The target is a LuxR C-terminal-related transcriptional regulator from Klebsiella, possibly just one domain of it.

Target sequence: MRDLILQLSKSSIYSTKPLSFTKRETHVINMILNGYSIDEISRSLLISKKTVQSFVGIVLHKLNTTKISGIYRKKNLIIDSFARRSLHR

Starting nanobody, numbered sequentially along the chain: QVQLQESGGGLVQAGGSLRLSCAASGNVSGILVMGWYRQAPGKERELVASIFLPGDTNYADSVKGRFTISRDNAKNTVYLQMNSLKPEDTAVYYCAATRIPPGGGIFPNLKPLIYWGQGTQVTVSS

The two are predicted to dock like this:
């Protein structure tokens, strides 16, 4: 029984990917956390507001939340994901 | 304190090609994104294309498949290859760059600054 449980825990059935963001997603998150509007992000990243909204949608999906306010609530989870990358250099 | 110098504009017949260049100089550390906007008479300035470090690109729907943006990071220069030009592409083309000063930390609270070139005229005759 214990050996089977260890075997299953080594398989992909229990694996989860860490929360991670692309470099572009990271810049969008950083601007949101610093209080920039969609319009300001659009101008700063030289992309359309539609494209900013698409990136926000990707970030919200990764955080399992539906509103930009959820990005603020999950700030510590985001910071922890970045810190893990630094530790695993 | 970033200076942007455009070149390569001019007059071309419909169906022709032009290549725009924009060289950045001055305090170029921390340039995050470079791109091209255009403004036709009586219209608002609109995004044409941009290139994000490290090399991600974005295009206006009206230019997809015809225009290609590229960047030479060693020269801090961005290029816009414009193929299959149409009269509606006639505009002043402006280079733009955003700069975030180099700084540490995971979430730097740094204000991005936007810099503009003086523009180069592109005229496409029918």
């Amino acid at each position: 029984m214990r050996d089977l449980i260890l075997q299953l825990s080594k398989s992909s059935i229990y694996s989860t990917k860490p929360l991670s963001f692309t470099k572009r997603e990271t810049h969008v998150i950083n601007m949101i956390l610093n209080g920039y509007s969609i319009d300001e992000i659009s101008r700063s990243l030289l992309i359309s507001k539609k494209t900013v909204q698409s990136f926000v949608g990707i970030v919200l999906h990764k955080l399992n939340t539906t509103k930009i306010s959820g990005i603020y609530r999950k700030k510590n989870l985001i910071i922890d994901s970045f810190a893990r990358r630094s530790l695993h250099r | 304190q970033v200076q942007l110098q455009e070149s390569g504009g001019g007059l071309v017949q419909a169906g022709g090609s032009l290549r725009l260049s924009c060289a950045a100089s001055g305090n170029v550390s921390g340039i995050l994104v470079m791109g091209w906007y255009r403004q036709a008479p009586g219209k608002e300035r609109e995004l044409v294309a941009s290139i994000f470090l490290p090399g991600d690109t974005n295009y206006a729907d009206s230019v997809k498949g015809r225009f290609t943006i590229s960047r030479d990071n060693a020269k801090n220069t961005v290029y816009l290859q414009m193929n299959s030009l149409k009269p509606e592409d006639t505009a002043v083309y402006y280079c733009a760059a955003t700069r975030i000063p180099p700084g540490g930390g995971i979430f730097p609270n740094l204000k991005p600054l936007i810099y503009w070139g003086q523009g180069t005229q592109v005229t496409v005759s029918s």

All structures and binding outcomes described here are computed predictions, not measurements.

## Trial 1: position 108

The binder's Pro108, in CDR3, makes a backbone hydrogen bond to the target's Asn30. True or false: changing proline 108 to leucine is predicted to favor binding over the starting sequence.

True, and this variant becomes the parent sequence. Leu108 only grazes the target's Asn34, but contacts shift elsewhere: binder Leu110 settles against target Asn30 and Met31, and binder Phe52 trades target Lys23 for Leu45. Removing proline's rigid ring may let the loop seat differently.

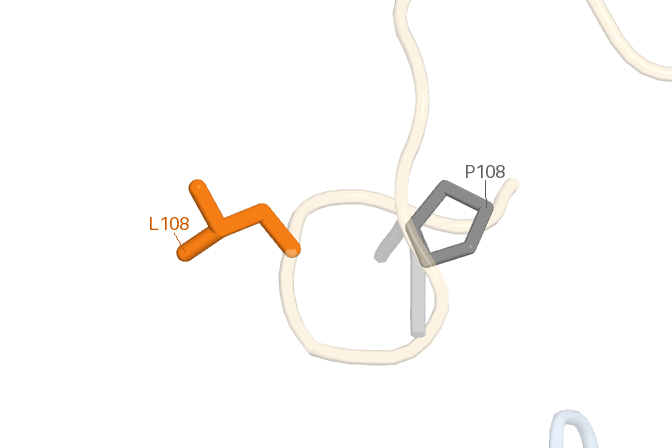
Proline 108 to leucine, with the old binder laid onto the new pose: old side chain gray, new one orange, and no target residue (otherwise blue) near enough to draw. Here and below, any dashes link polar atoms that lie close in one sampled model; the discussion ignores those that don't recur across predictions.

## Trial 2: position 54

The binder's Pro54, in CDR2, has no steady target contact. Is changing proline 54 to aspartate expected to enhance or reduce affinity?

It is expected to enhance it, and the change is carried forward. Asp54 forms salt bridges with the target's Lys23 and Arg24, although binder Asn58 loses a hydrogen bond to Arg24. A negative charge beside this positive pair probably explains the gain.

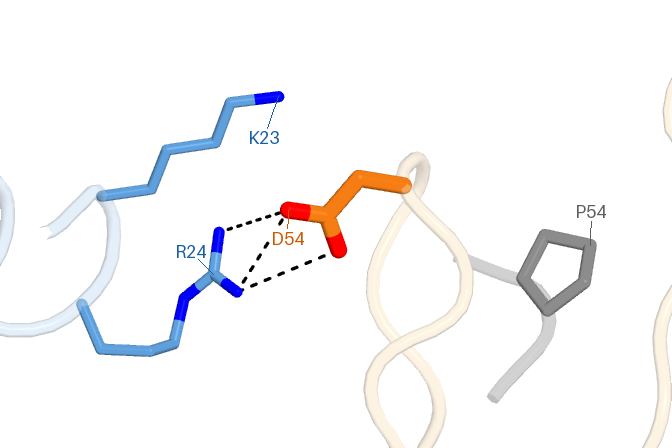
Proline 54 to aspartate beside target Lys23 and Arg24, with the old binder laid onto the new pose.

## Trial 3: position 113

The binder's Leu113, in CDR3, makes no lasting contact with the target. Might changing leucine 113 to threonine make a weaker binder in the model?

Not weaker, just about equivalent, so the parent sequence stays. Thr113 also stays clear of the target, which likely explains the indifference.

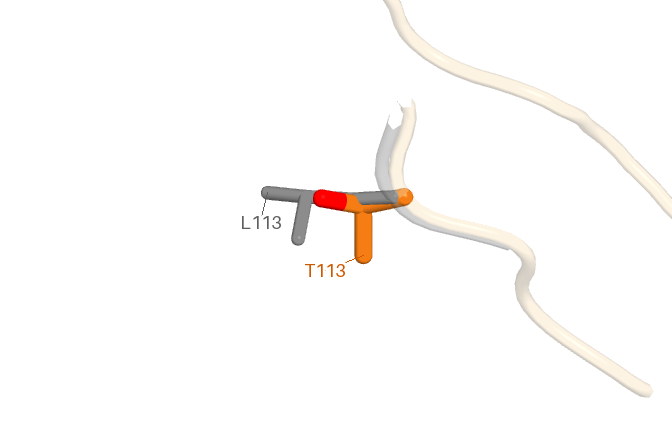
Leucine 113 to threonine, with no target residue close enough to draw.

## Trial 4: position 110

In CDR3, the binder's Leu110 rests against target Asn30 and Met31 and makes a backbone hydrogen bond to target Tyr36. Does changing leucine 110 to valine reduce predicted affinity?

No, affinity seems steady, and leucine stays. The shorter Val110 gives up that packing but makes backbone hydrogen bonds to both Asn34 and Tyr36 of the target, perhaps an even trade.

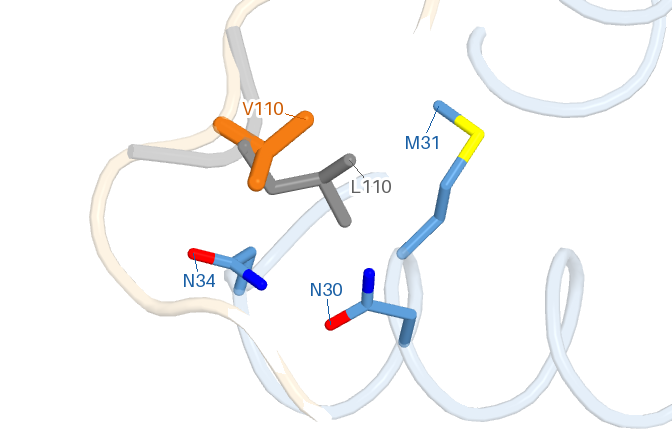
Leucine 110 to valine, with target Asn30, Met31 and Asn34.

## Trial 5: positions 107 and 111

In CDR3, the binder's Phe107 lies against target Asn30, Leu33, Ile78, Ile79 and Phe82, while its Lys111 brushes target Tyr36. With phenylalanine 107 changed to proline and lysine 111 to arginine, is the variant predicted to bind more strongly than the parent sequence?

No, more weakly, and neither change is kept. Pro107 no longer reaches target Leu33 or Ile78, Arg111 still only brushes Tyr36, and binder Leu110 loses its hydrogen bond to Tyr36. Poorer cover of the hydrophobic patch is a plausible cause, though the two changes cannot be separated.

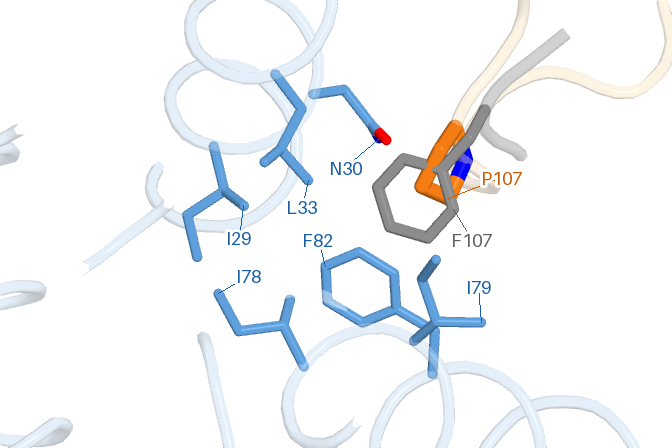
Phenylalanine 107 to proline, with target residues including Leu33, Ile78, Ile79 and Phe82.

## Trial 6: positions 58 and 114

The binder's Asn58, in CDR2, touches target Ile47, and its Ile114, in CDR3, touches target Ser44. Is predicted binding gained or reduced by changing asparagine 58 to phenylalanine and isoleucine 114 to threonine?

Gained, and both changes join the parent sequence. Phe58 spreads across target Arg24, Ile47, Thr51 and Phe55, while Thr114 lightly touches target Arg43, Ser44 and Leu46. An aromatic ring suits the largely nonpolar surface around Ile47 and Phe55, but either change could be responsible.

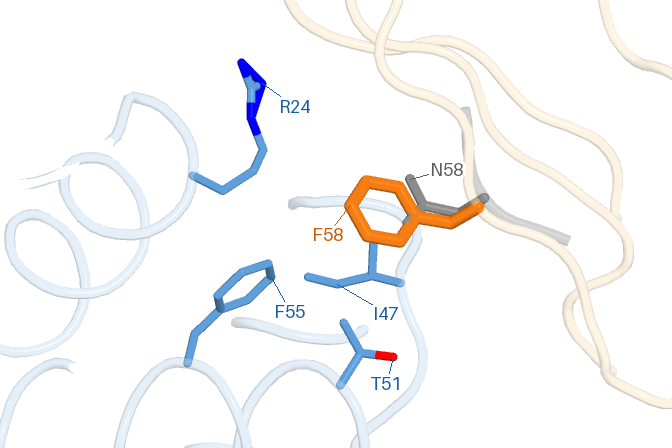
Asparagine 58 to phenylalanine, with target Arg24, Ile47, Thr51 and Phe55.

## Trial 7: positions 56 and 112

The binder's Asp56, in CDR2, forms a salt bridge with target Arg24, and its Pro112, in CDR3, sits against target Tyr36 and Ser44. True or false: changing aspartate 56 to asparagine and proline 112 to isoleucine would favor binding in the model.

False; it would strongly disfavor it, and both are dropped. Neutral Asn56 merely leans on Arg24, and Ile112 trades Ser44 for target Met31. The binder also loses Asp54's salt bridge to Arg24 and Leu110's hydrogen bond to Tyr36. Lost charge and a looser loop may both contribute.

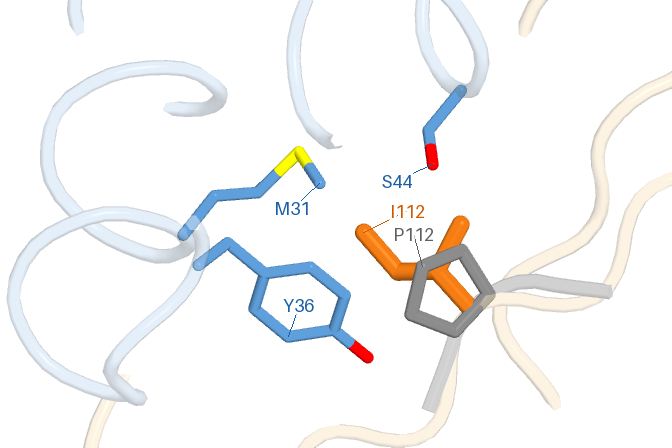
Proline 112 to isoleucine, with target Met31, Tyr36 and Ser44.

## Trial 8: positions 106 and 108

In CDR3, the binder's Ile106 nestles against target Asn30, Leu33 and Phe82, and its Leu108 grazes target Asn34. Is changing isoleucine 106 to aspartate and leucine 108 to asparagine expected to enhance or reduce affinity?

It is expected to reduce it sharply, so the parent sequence stands. The variant cannot be placed reliably on the target. A charge facing Leu33 and Phe82 could be costly, but the change at 108 may share the blame.

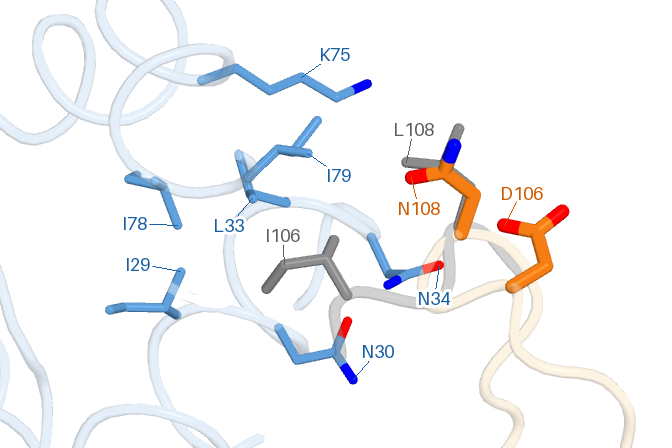
Isoleucine 106 to aspartate and leucine 108 to asparagine, laid onto the earlier pose near target Asn30, Leu33 and Asn34.

## Trial 9: position 32

The binder's Leu32, in CDR1, rests on target His27. Would changing leucine 32 to valine make a weaker binder, by prediction?

Not weaker, roughly equivalent, and leucine is retained. Val32 hardly reaches His27, suggesting that close packing here adds little.

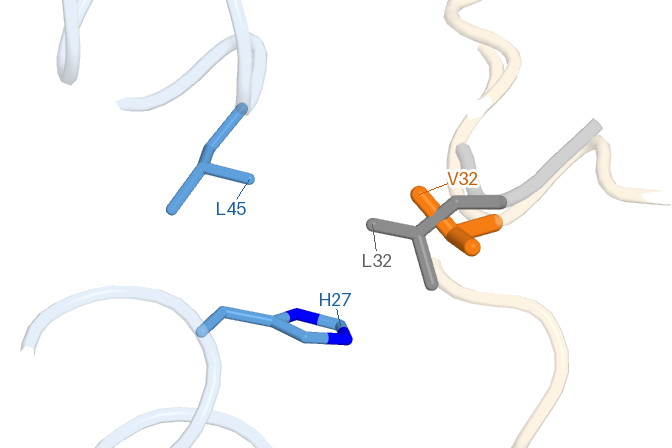
Leucine 32 to valine, with target His27 and Leu45.

## Trial 10: position 104

The binder's Gly104, in CDR3, has no regular contact with the target. Does changing glycine 104 to leucine reduce the computed affinity?

Yes, it seems to fall steeply, and glycine stays. No dependable pose emerges, and lost contacts cannot explain this. The loop may need a backbone bend that glycine adopts most easily.

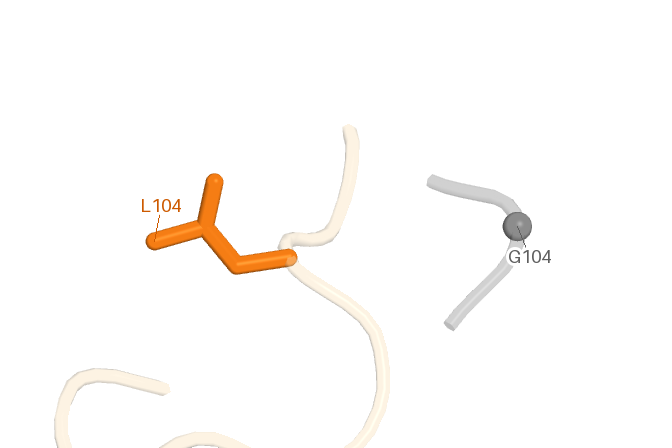
Glycine 104 to leucine, laid onto the earlier pose, with no target residue near enough to draw.

## Trial 11: positions 107 and 110

In the current parent sequence, Phe107 only skims target Asn30, while Leu110 packs against Asn30 and makes backbone hydrogen bonds to target Asn34 and Tyr36. Does changing phenylalanine 107 to serine and leucine 110 to threonine give a stronger predicted binder?

No, a far weaker one, with no trustworthy pose, and it is discarded. Making both CDR3 side chains smaller and polar may unsettle the loop, though their separate effects are unknown.

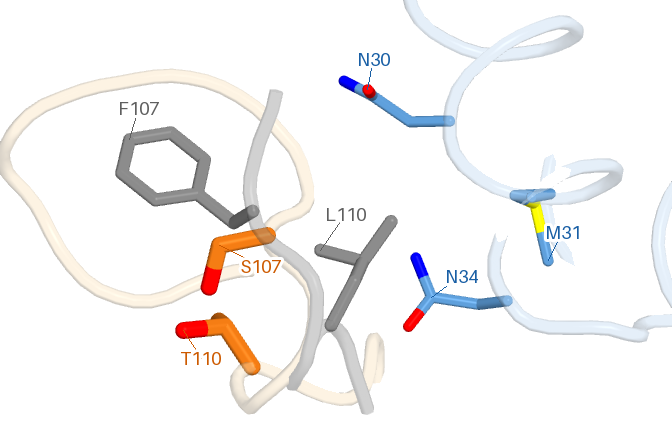
Phenylalanine 107 to serine and leucine 110 to threonine, with target Asn30, Met31 and Asn34.

## Trial 12: position 110

The binder's Leu110 still meets target Asn30, Asn34 and Tyr36. Is modelled binding gained or reduced when leucine 110 to valine is tried on this newer parent sequence?

Neither; it is essentially unchanged, and leucine remains. Val110 keeps the backbone hydrogen bonds to Asn34 and Tyr36, while both it and binder Ile106 stop packing against Asn30. The backbone seems to matter more here than side-chain length.

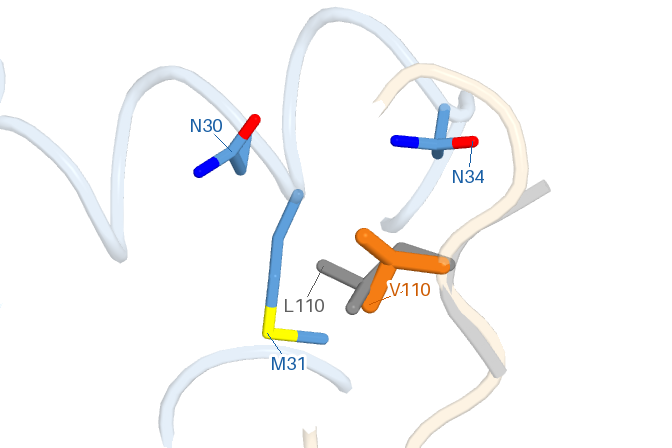
Leucine 110 to valine, with target Asn30, Met31 and Asn34.

## Trial 13: position 52

The binder's Phe52, in CDR2, lies against target Arg24, Leu45 and Ile47. True or false: changing phenylalanine 52 to asparagine is predicted to favor binding.

False; it is predicted to disfavor it greatly, and is not kept. Asn52 just brushes Arg24. Binder Asp54 loses its salt bridge to Arg24, and binder Phe58 slips from target Thr51 and Phe55 to Ser48. The ring probably both covers nonpolar surface and positions its neighbors.

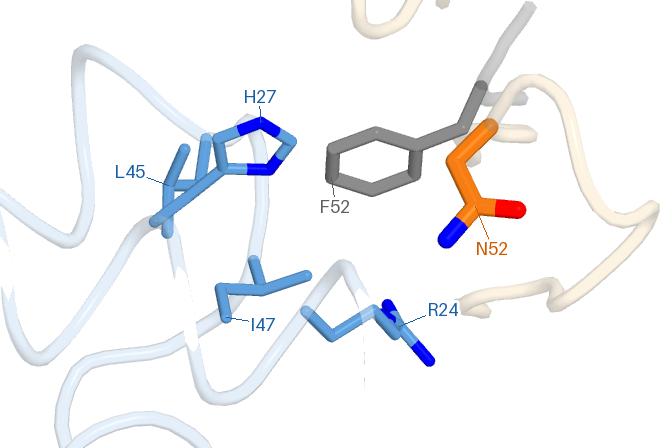
Phenylalanine 52 to asparagine, with target Arg24, His27, Leu45 and Ile47.

## Trial 14: position 108

The binder's Leu108 has only a glancing contact with target Asn34. Is changing leucine 108 back to proline expected to enhance or reduce affinity?

It is expected to reduce it greatly, so leucine stays. Pro108 grazes Asn34 too, yet over in CDR2, Asp54 loses its salt bridge to target Arg24 and Phe58 leaves target Thr51 and Phe55. As in trial 1, this position seems to influence how the whole binder sits.

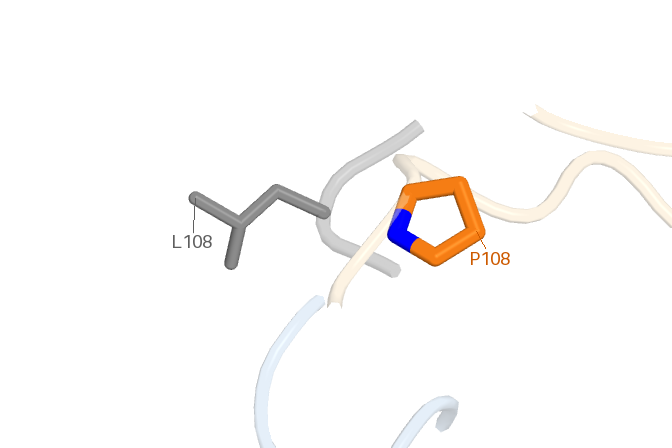
Leucine 108 to proline, with the old binder laid onto the new pose and no target residue close enough to draw.

## Trial 15: position 56

The binder's Asp56 pairs with the positive charge of target Arg24. Might changing aspartate 56 to glycine make a weaker binder in the model?

Yes, a weaker one, so aspartate is retained. Gly56 scarcely touches Arg24 and cannot form a salt bridge. Together with trial 7, this suggests that the negative charge matters.

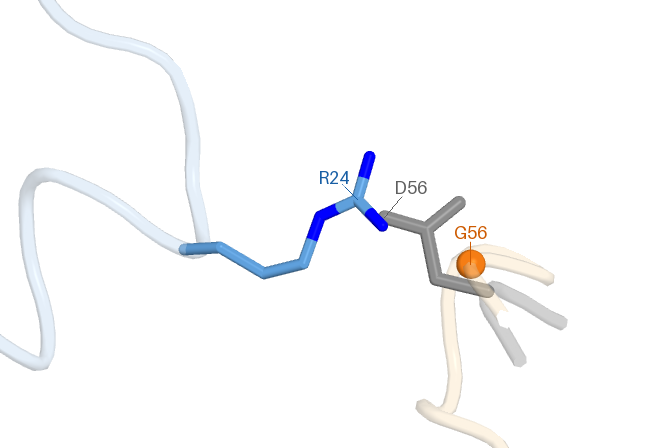
Aspartate 56 to glycine, with target Arg24.

## Trial 16: position 114

The binder's Thr114 lightly touches target Arg43, Ser44 and Leu46. Does changing threonine 114 to valine reduce predicted affinity?

Yes, affinity seems to decrease, and threonine stays. Val114 still brushes Arg43 and Ser44 but not Leu46. The two side chains are similar in shape, so threonine's hydroxyl may suit this polar edge, though such faint contacts explain little.

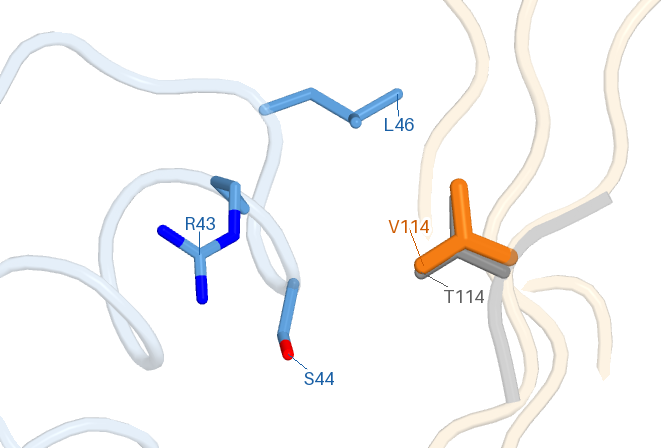
Threonine 114 to valine, with target Arg43, Ser44 and Leu46.

## Trial 17: position 104

The binder's Gly104 still makes no steady target contact. With glycine 104 changed to isoleucine, is the variant a stronger predicted binder than the parent sequence?

No, it is much weaker and is set aside. As with leucine, no convincing pose is found, again suggesting that the loop needs flexibility or lacks room for a bulky side chain.

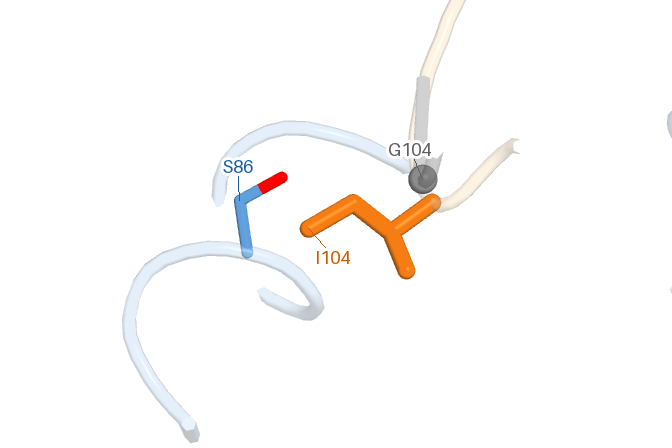
Glycine 104 to isoleucine, with target Ser86.

## Trial 18: positions 32 and 35

In CDR1, the binder's Leu32 contacts target His27, and its Gly35 grazes target Leu46. Is computed binding gained or reduced by changing leucine 32 to phenylalanine and glycine 35 to proline?

Greatly reduced, and neither change is adopted. The binding pose becomes uncertain. Proline could distort the strand beside Leu46, or the larger ring could crowd His27; the trial cannot tell these apart.

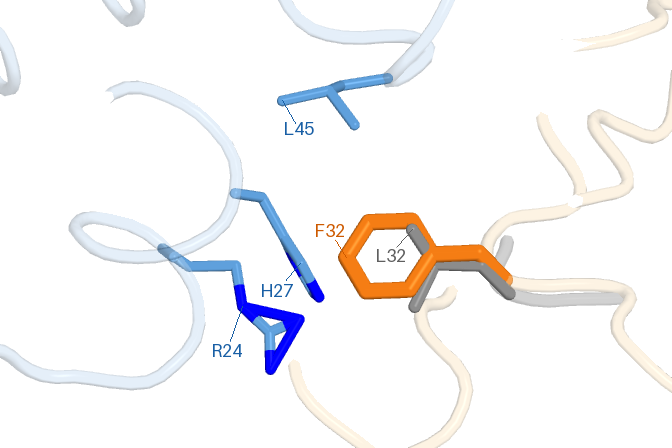
Leucine 32 to phenylalanine, laid onto the earlier pose near target Arg24, His27 and Leu45.

## Trial 19: position 52

The binder's Phe52 covers target Arg24, Leu45 and Ile47. True or false: changing phenylalanine 52 to arginine would favor binding in the model.

False; it would heavily disfavor it, leaving no reliable pose, and phenylalanine stays. Like asparagine, arginine is probably a poor partner for Leu45 and Ile47, and its charge may also be repelled by target Lys23 and Arg24.

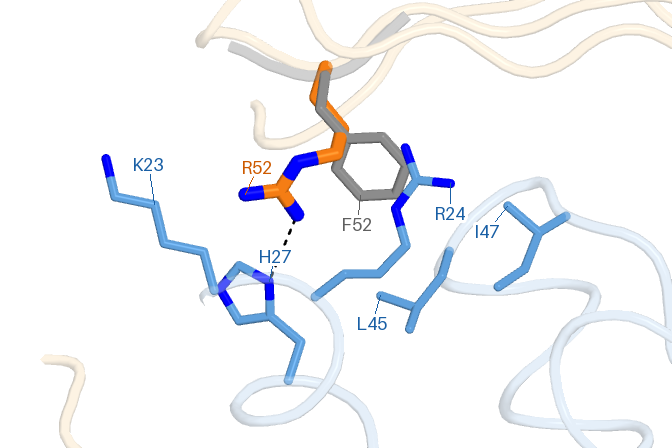
Phenylalanine 52 to arginine, with target Lys23, Arg24, His27, Leu45 and Ile47.

## What does this target want from a binder?

The best design comes from trial 6 and carries Asp54, Phe58, Leu108 and Thr114. It is predicted to bind far better than the starting nanobody, with moderate confidence in the modelled interface.

Final sequence: QVQLQESGGGLVQAGGSLRLSCAASGNVSGILVMGWYRQAPGKERELVASIFLDGDTFYADSVKGRFTISRDNAKNTVYLQMNSLKPEDTAVYYCAATRIPPGGGIFLNLKPLTYWGQGTQVTVSS

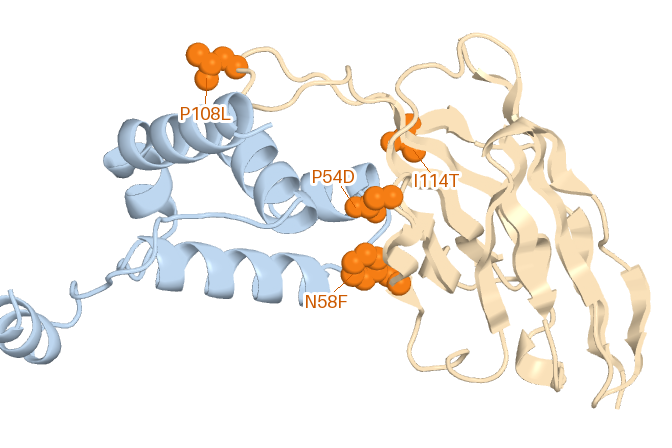
The final complex, with the target pale blue, the binder pale orange and the changed side chains as orange spheres.

The predictions favor a CDR2 with negative charges at 54 and 56, facing target Lys23 and Arg24, and aromatic rings at 52 and probably 58, around target Ile47. Binder Val33, Tyr37, Leu47, Ser50 and Ala96 gather around target Leu46, and Thr98 hydrogen-bonds to target Ser44, though none of these is varied.

In CDR3, they favor glycine at 104, leucine over proline at 108, and threonine over valine at 114. Leucine or valine serves at 110, whose backbone bonds to target Asn34 and Tyr36. Hydrophobic residues at 106 and 107 and proline at 112 look worth keeping, although that evidence comes from paired changes. Positions 32 and 113 tolerate the smaller residues tried.

The predictions argue against polar or positive side chains at 52, losing the charge at 56, bulk at 104 and proline at 108, even though those last two positions hardly meet the target.